The target is acylphosphatase from Secundilactobacillus paracollinoides.

Target sequence: MASQLISVVGRVQGVGFRWSTKRMADELNVTGWVKNERDGTVSVLAQADSETLATFVAGLKRSPSPYAVVDAVHVKPITAPVWHEFNITN

Starting nanobody binder: QVQLVESGGGLVQAGGSLKVSCAASGRTGSLFDMAWFRQAPGKEREFVSGIRYFGKTYYADSVKGRFTISRDNTKNTVSLQMDSLKPEDTAVYYCAAAVGFVPDLSAPGSYAYWGQGTQVTVSS

Predicted complex (target, then binder):
Amino acid sequence: MASQLISVVGRVQGVGFRWSTKRMADELNVTGWVKNERDGTVSVLAQADSETLATFVAGLKRSPSPYAVVDAVHVKPITAPVWHEFNITN
Amino acid sequence: QVQLVESGGGLVQAGGSLKVSCAASGRTGSLFDMAWFRQAPGKEREFVSGIRYFGKTYYADSVKGRFTISRDNTKNTVSLQMDSLKPEDTAVYYCAAAVGFVPDLSAPGSYAYWGQGTQVTVSS
Repeated sequence: MASQLISVVGRVQGVGFRWSTKRMADELNVTGWVKNERDGTVSVLAQADSETLATFVAGLKRSPSPYAVVDAVHVKPITAPVWHEFNITN
Repeated sequence: QVQLVESGGGLVQAGGSLKVSCAASGRTGSLFDMAWFRQAPGKEREFVSGIRYFGKTYYADSVKGRFTISRDNTKNTVSLQMDSLKPEDTAVYYCAAAVGFVPDLSAPGSYAYWGQGTQVTVSS
């Protein structure tokens, strides 16, 4: 299992992006969290096997919310505590 | 803008097989999950099968074990292989596509794009 810290850049706040991301993560069995950042980006911690993480990132690039516009997705491998579910945090 | 065009419908005897296909064109990069629905005369449109953008498949109980959905994201196509066909499978089959993640693939309101449909007729 791996952990990735993901930054999503675009029109991604106030458009249902975090909620839709949680629904997609739950379907893929990705754990971690999603939150809005003060700079207008959305941050995601995602934990799963490498193939599942690539699938999850591809979904973020397509935008899980029809109301959002995703301009870029940046991914960084990290070490993080193990999460057992996917939460929306503030 | 996305356009969906179904093909492969026709007449088949009960117990036979048929494959319907759906080609997506236009701005397909935003497409997520896709599904097949069907509608028989006098009945409401019903869910047949759905497929996530990552390949996970779902089936209505009435078609499990007989129908197989597949997709080719490089060709922007989704197909439904229908085996062991029964007269009650007779319907117009519609392709549907979502532009965001769909929590419930069986809900027709979740899909932004629909094809014109292809007729499948199963004779006894």

Every structure and every change in binding described here is predicted, not measured.

## Variant 1

What's the verdict on leucine in place of the binder's Gly100 and tryptophan in place of its Phe101, both in CDR3?

Result: Unfavourable, with much weaker predicted binding. Phe101 rests against target Arg23, Met24, Glu27 and Pro64, while Gly100 skims the target's Ser63–Pro66 loop. The enlarged pair cannot be placed reliably, possibly through crowding. The starting design remains the template, the best so far, on which the next variant is built.

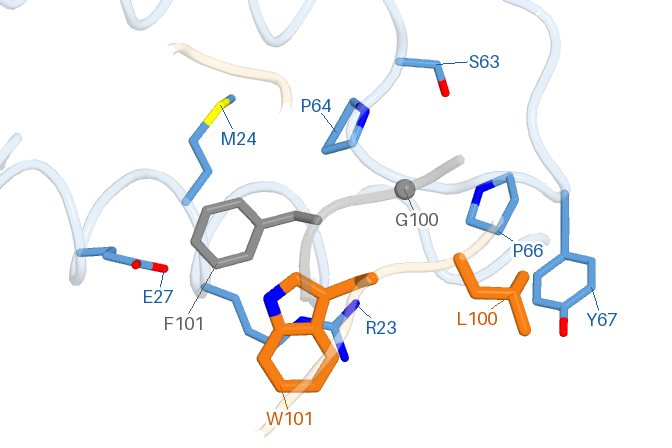
Positions 100 and 101 change to leucine and tryptophan (old gray, new orange) beside target Arg23, Met24, Glu27 and Pro64 (blue). The close-ups each come from a single predicted structure, whose polar contacts are dashed; only those that persist from model to model count as bonds in the text.

## Variant 2

Is arginine in place of Gly29, with tyrosine in place of Phe32, expected to increase the binder's affinity?

Result: No; a decrease is expected. In CDR1, position 29 loses its backbone hydrogen bond to target Arg62. Phe32 sits among target Met24, Gly59, Arg62, Ser63 and Pro64, whereas tyrosine meets Pro66 and hydrogen-bonds to the Ser63 backbone. Its hydroxyl may suit the original niche poorly, though either substitution could be responsible.

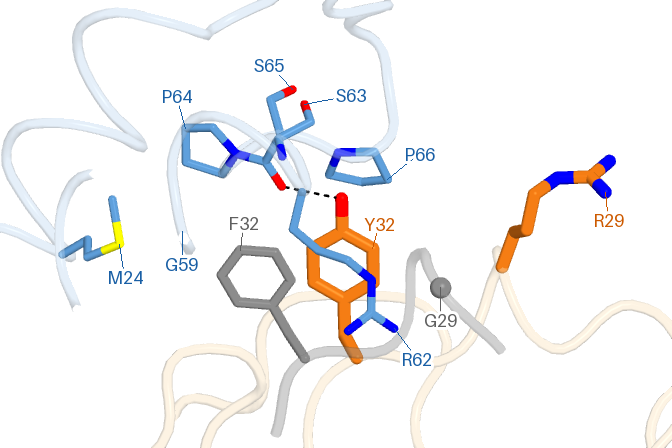
Arginine at 29 and tyrosine at 32, with target Met24, Arg62, Ser63 and Pro66.

## Variant 3

True or false: compared with the template, leucine in place of Phe32 changes binding very little.

Result: False; predicted binding deteriorates. No dependable bound arrangement emerges. Leucine is still hydrophobic, so the space between target Met24 and Pro64 probably also needs the size or flatness of a ring.

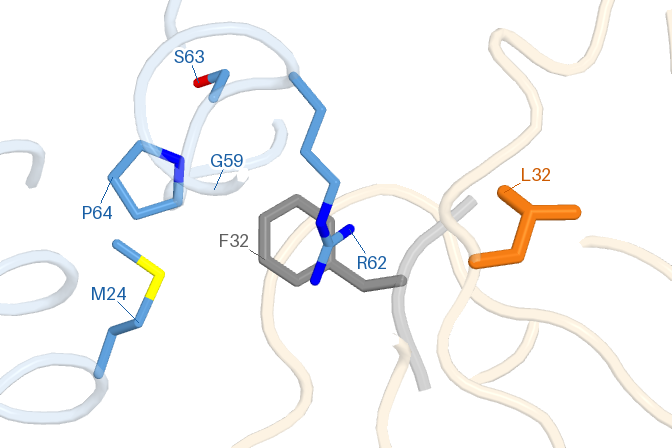
Leucine in place of Phe32, with target Met24, Gly59 and Pro64.

## Variant 4

What's the effect on binding of phenylalanine in place of Tyr53 and methionine in place of Phe101?

Result: Positive, as predicted by the model. In CDR2, Phe53 gives up tyrosine's hydrogen bonds to the backbone of target Thr55 and Gly59, and lies against Ala58, Gly59 and Arg62. Met101 keeps phenylalanine's contacts and adds a hydrogen bond from its backbone to target Arg23. A flexible chain may fit better there, but the credit cannot be divided. Both substitutions enter the template.

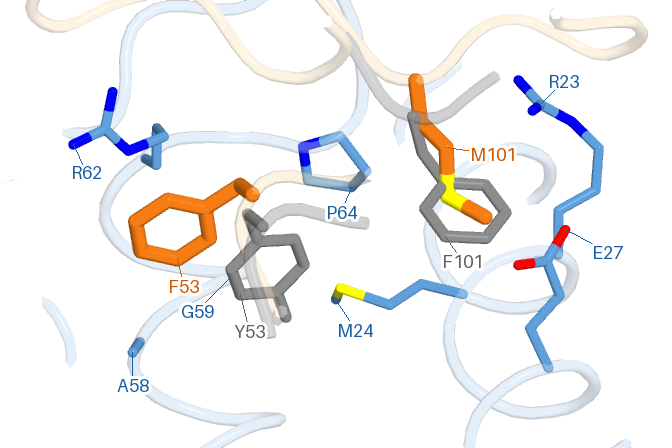
Phenylalanine at 53 and methionine at 101, with target Arg23, Met24, Gly59 and Arg62.

## Variant 5

Would swapping the template for a variant with proline in place of Arg52 and serine in place of Gly100 improve our binder?

Result: No, a large predicted setback. Proline cannot make Arg52's salt bridge to target Glu27, and serine adds a side chain close to the target loop. Either could matter, but the variant's placement is too uncertain to tell.

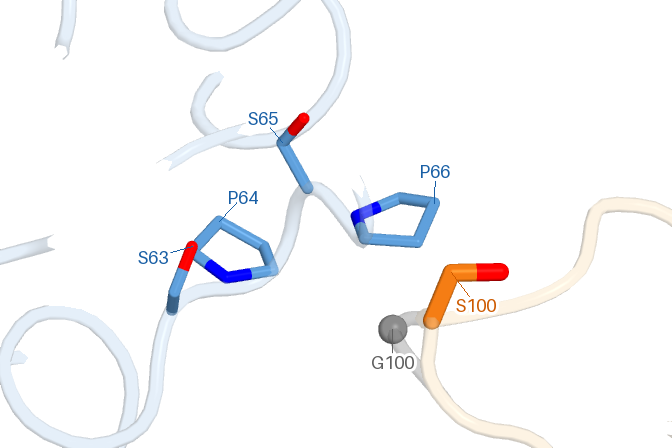
Serine in place of Gly100 near target Ser63 to Pro66, with the variant laid onto the template's pose.

## Variant 6

At a best estimate, does lysine in place of Leu31 strengthen, weaken or preserve binding?

Result: Weakens, by this prediction. Lys31 leans against target Arg62, but the hydrogen bonds to that residue from the binder's backbone at 29 and 31 disappear. Phe32 also loses target Met24 and Ser63, which Phe53 picks up. The cost seems to come from unsettling CDR1.

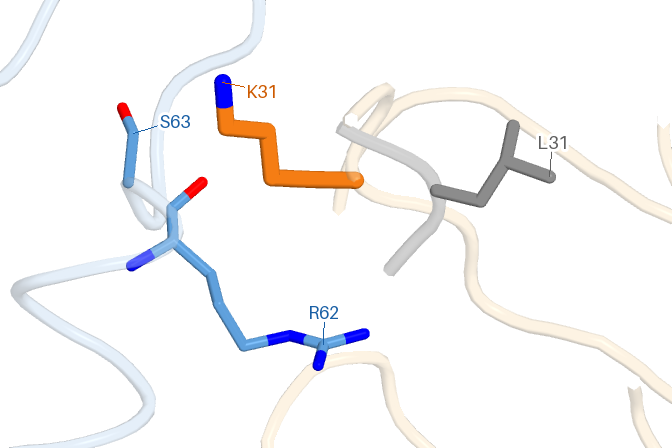
Lysine in place of Leu31, beside target Arg62 and Ser63.

## Variant 7

What's the verdict on glutamine in place of Met101?

Result: Unfavourable, with far weaker computed binding. Glutamine hydrogen-bonds to the backbone of target Ser20 and Pro64, but loses methionine's packing against Met24, Glu27 and Pro64. Binder Phe32 also parts from Met24. Since glutamine and methionine are similar in length, this site probably values nonpolar surface above extra hydrogen bonds.

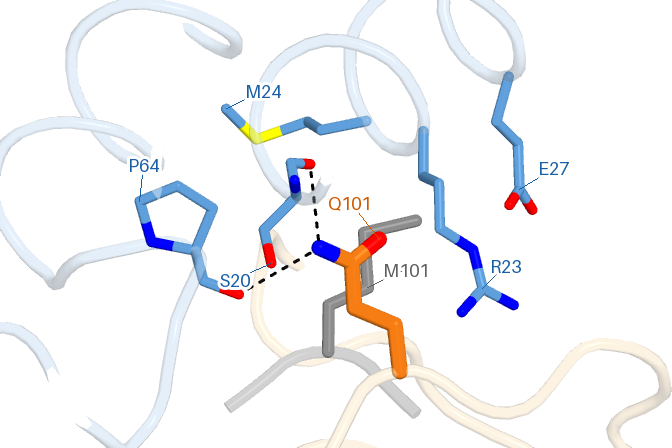
Glutamine in place of Met101, among target Ser20, Arg23, Met24 and Pro64.

## Variant 8

Is histidine in place of Phe32 expected to increase affinity?

Result: No; a decrease is expected. Like tyrosine, histidine leaves the niche by target Met24, bonding to the Ser63 backbone and touching Pro66. Binder Met101 also loses its backbone hydrogen bond with target Pro64. Together with the leucine result, this suggests that position 32 needs to be both aromatic and nonpolar.

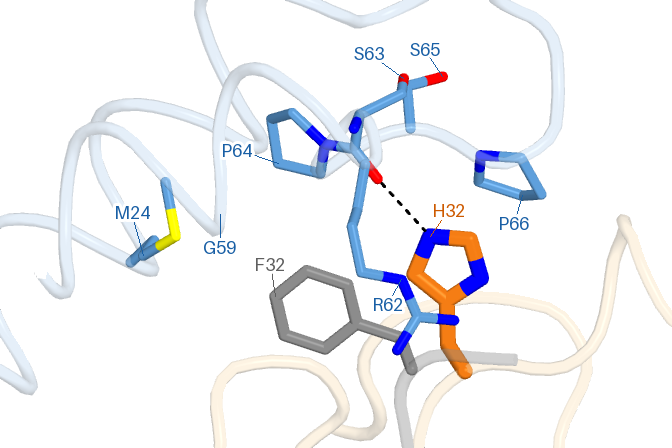
Histidine in place of Phe32, with target Met24, Ser63, Pro64 and Pro66.

## Variant 9

True or false: glutamate in place of the template's Thr28 changes binding very little.

Result: False; modelled binding deteriorates sharply. Thr28 only grazes target Arg62, and glutamate finds no lasting partner despite its opposite charge. The backbone bonds from Gly29 and Leu31 to Arg62 are lost, suggesting that a peripheral residue can matter through its neighbours.

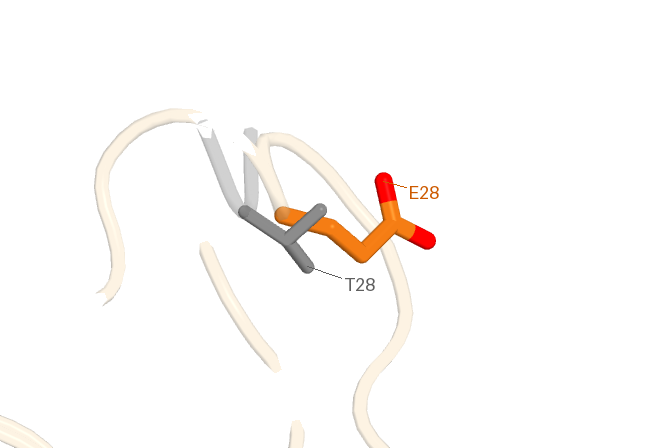
Glutamate in place of Thr28, with the old binder laid onto the new pose and no target residue near enough to draw.

## Variant 10

What's the effect on binding of valine in place of Pro103?

Result: Positive, by prediction. Proline makes only glancing contact with target Arg23, whereas valine settles against target Trp19. The gain may come from this hydrophobic contact or from freeing the CDR3 backbone of proline's constraint. Val103 joins the template.

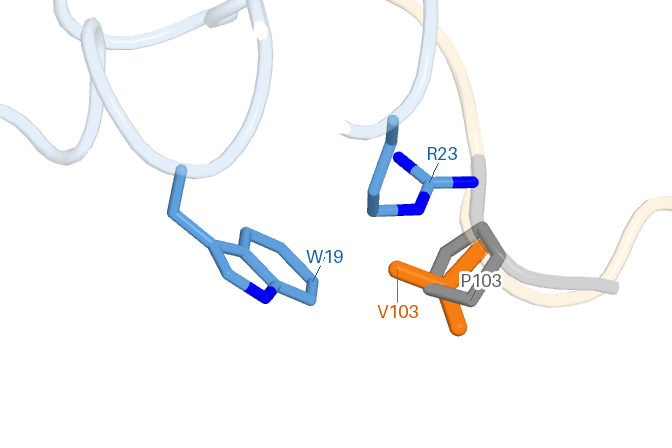
Valine in place of Pro103, beside target Trp19 and Arg23.

## Variant 11

Would a variant with tryptophan in place of Gly29 and threonine in place of Gly100 improve on the template?

Result: No, a major setback is predicted. Trp29 keeps the backbone bond to target Arg62, while Thr100 bonds to the backbone of target Pro64 and presses against Pro66. However, binder Phe32 loses target Ser63, and binder Val99 loses Pro66. These mixed changes do not explain so large a drop.

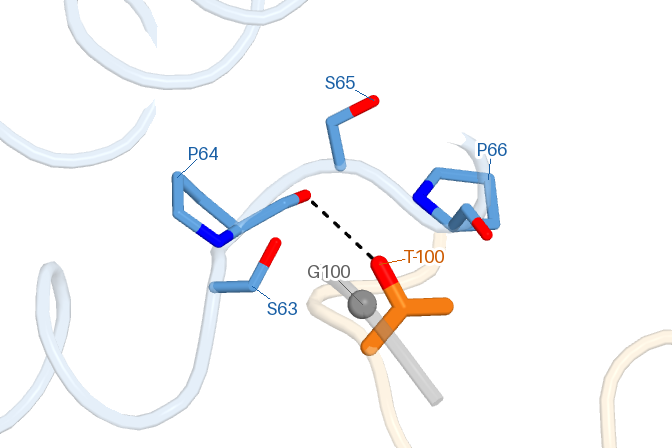
Threonine in place of Gly100, along target Ser63 to Pro66.

## Variant 12

Does threonine in place of Ser30, with isoleucine in place of Phe54, strengthen, weaken or preserve binding?

Result: Weakens it greatly, by the computed estimate. Position 30 still just brushes target Arg62. Ile54 retains target Leu28 and Thr55 and adds Met24, but the salt bridge from binder Lys56 to target Glu27 breaks. That loss may outweigh the added packing.

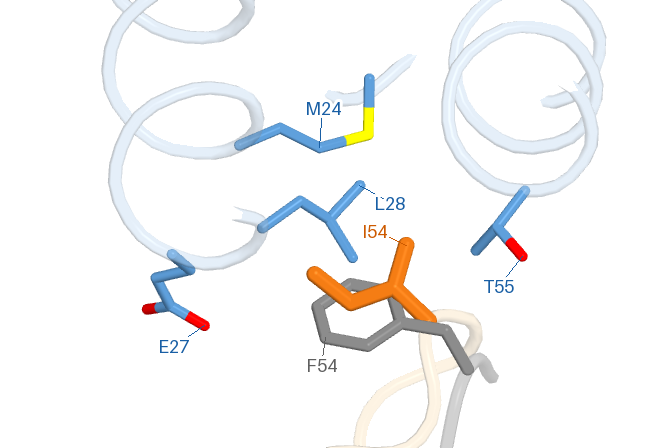
Isoleucine in place of Phe54, with target Met24, Glu27, Leu28 and Thr55.

## Variant 13

What's the verdict on methionine in place of Phe54 and alanine in place of Val102?

Result: Unfavourable, with weaker predicted binding. Ala102 preserves valine's backbone bond to target Arg23. Met54 keeps target Leu28 but trades Thr55 for Met24, and binder Lys56 again loses its salt bridge. Phe54 may help position CDR2 for that bridge, although neither variant tests it alone.

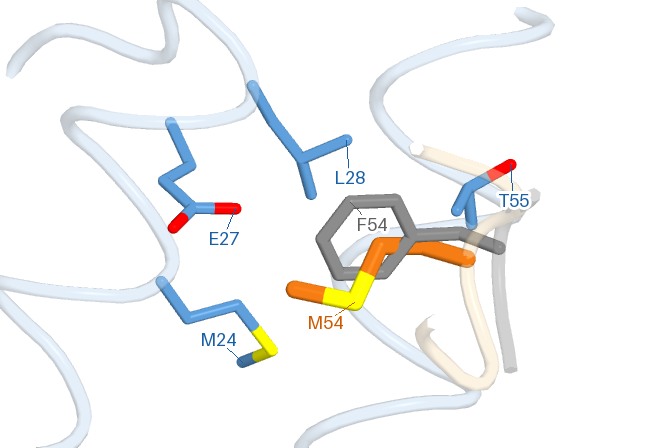
Methionine in place of Phe54, with target Met24, Glu27, Leu28 and Thr55.

## Variant 14

Is aspartate in place of Ser30, with valine in place of Phe53, expected to increase affinity?

Result: No; a large decrease is expected. The binder finds no trustworthy position, so its new contacts are unknown. Valine may be too short to cover target Ala58, Gly59 and Arg62 as the ring does, and aspartate may also contribute.

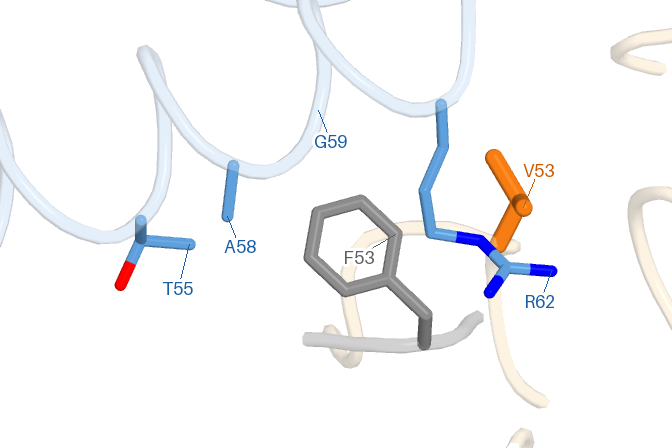
Valine in place of Phe53, with target Thr55, Ala58, Gly59 and Arg62.

## Variant 15

True or false: arginine in place of Ser30, with threonine in place of Val99, changes the template's binding very little.

Result: False; predicted binding improves. Where serine hardly reaches target Arg62, the longer arginine hydrogen-bonds to the backbone of target Ala68. Thr99 touches target Pro66 more lightly than valine does. The new bond is a plausible source of the gain, but neither substitution is isolated. Both pass into the template.

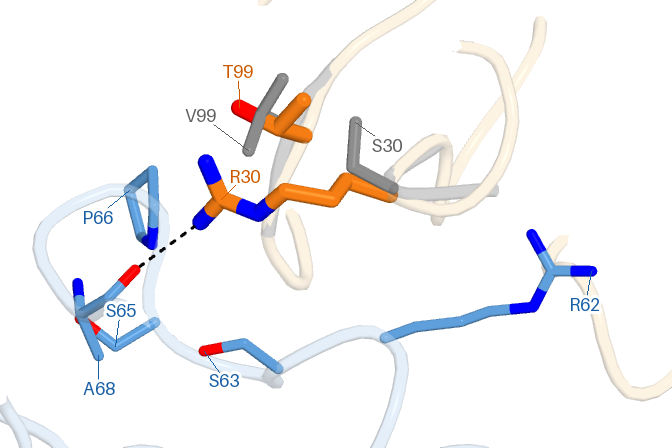
Arginine at 30 and threonine at 99, with target Arg62, Pro66 and Ala68.

## Variant 16

What's the effect on binding of tyrosine in place of Gly100 and tryptophan in place of Met101?

Result: Negative, and strongly so in the model. Tyr100 lies against target Pro66, and Trp101 keeps methionine's packing partners. Yet the binder's backbone at 101 and 102 no longer bonds to target Arg23. The combined bulk may push CDR3 out of position.

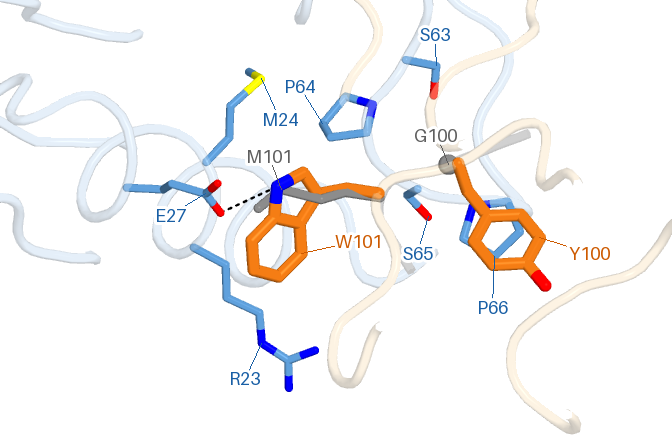
Tyrosine at 100 and tryptophan at 101, with target Arg23, Met24, Pro64 and Pro66.

## Variant 17

Would moving to valine in place of Arg30 and tyrosine in place of Phe54 improve our binder?

Result: No, a severe predicted setback. Valine lacks arginine's reach and polar groups for bonding to target Ala68, and tyrosine brings a hydroxyl to the patch at target Leu28 and Thr55. With no reliable complex to inspect, both explanations are tentative.

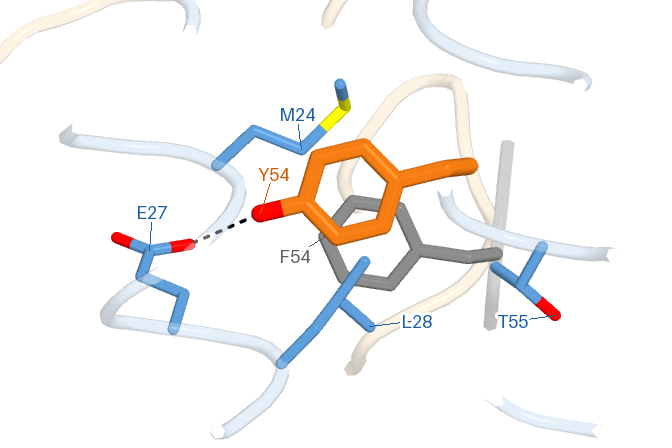
Tyrosine in place of Phe54, with target Met24, Leu28 and Thr55.

## Variant 18

At a best estimate, does tyrosine in place of Leu31, with aspartate in place of Val103, strengthen, weaken or preserve binding?

Result: Weakens, by this prediction. In this template Val103 only skims target Arg23, and aspartate forms a salt bridge there. Tyr31, however, loses the backbone bond to target Arg62. Binder Arg30 switches from target Ala68 to Arg62, and Phe32 shifts from target Met24 and Gly59 toward Ser65 and Pro66. The disturbance of CDR1 may cost more than the bridge returns.

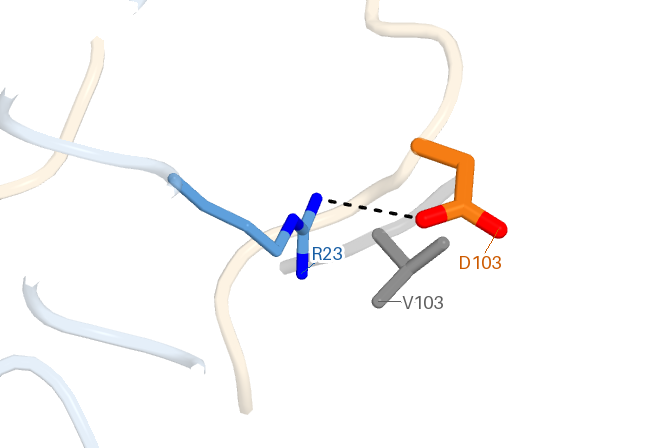
Aspartate in place of Val103, beside target Arg23.

## What the target wants

The best design is variant 15, predicted to bind far better than the start. It carries arginine at 30, phenylalanine at 53, threonine at 99, methionine at 101 and valine at 103.

Final sequence: QVQLVESGGGLVQAGGSLKVSCAASGRTGRLFDMAWFRQAPGKEREFVSGIRFFGKTYYADSVKGRFTISRDNTKNTVSLQMDSLKPEDTAVYYCAAATGMVVDLSAPGSYAYWGQGTQVTVSS

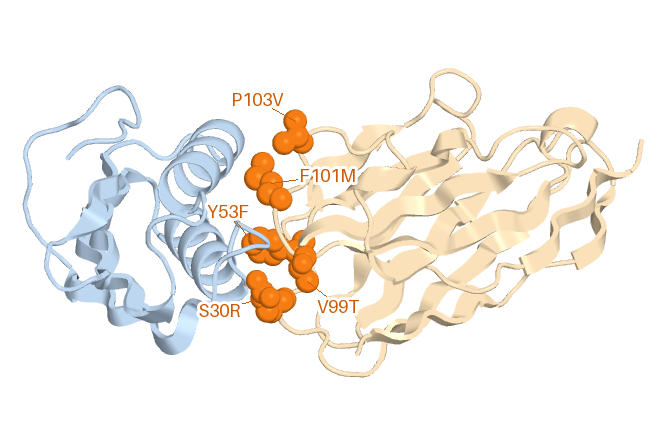
The final complex, with the target pale blue, the binder pale orange and the side chains that differ from the start as orange spheres.

The predictions favour a nonpolar centre. Binder Phe32 and Met101 share target Met24 and Pro64, Phe53 covers target Ala58, Gly59 and Arg62, and Phe54 meets target Leu28 and Thr55. Among the residues tried, phenylalanine does best at 32, and methionine clearly beats polar glutamine at 101. Support for phenylalanine at 53 and 54 comes only from paired substitutions.

Around this centre they favour polar anchors. Binder Arg52 and Lys56 offer positive charges to target Glu27, and Tyr58 offers it a hydrogen bond. Arg30 reaches the backbone of target Ala68. The binder's own backbone holds target Arg62 through position 31 and target Arg23 through 101 and 102. Valine is preferred to proline at 103, although its contact with target Trp19 does not persist in the final model.

The predictions argue against polar side chains at 32 and 101, glutamate at 28 and lysine at 31. They also favour keeping Gly100, since every variant that replaces it fares much worse, though always alongside another substitution. Above all, they discourage gaining a hydrogen bond or salt bridge at the expense of the central packing and its anchors.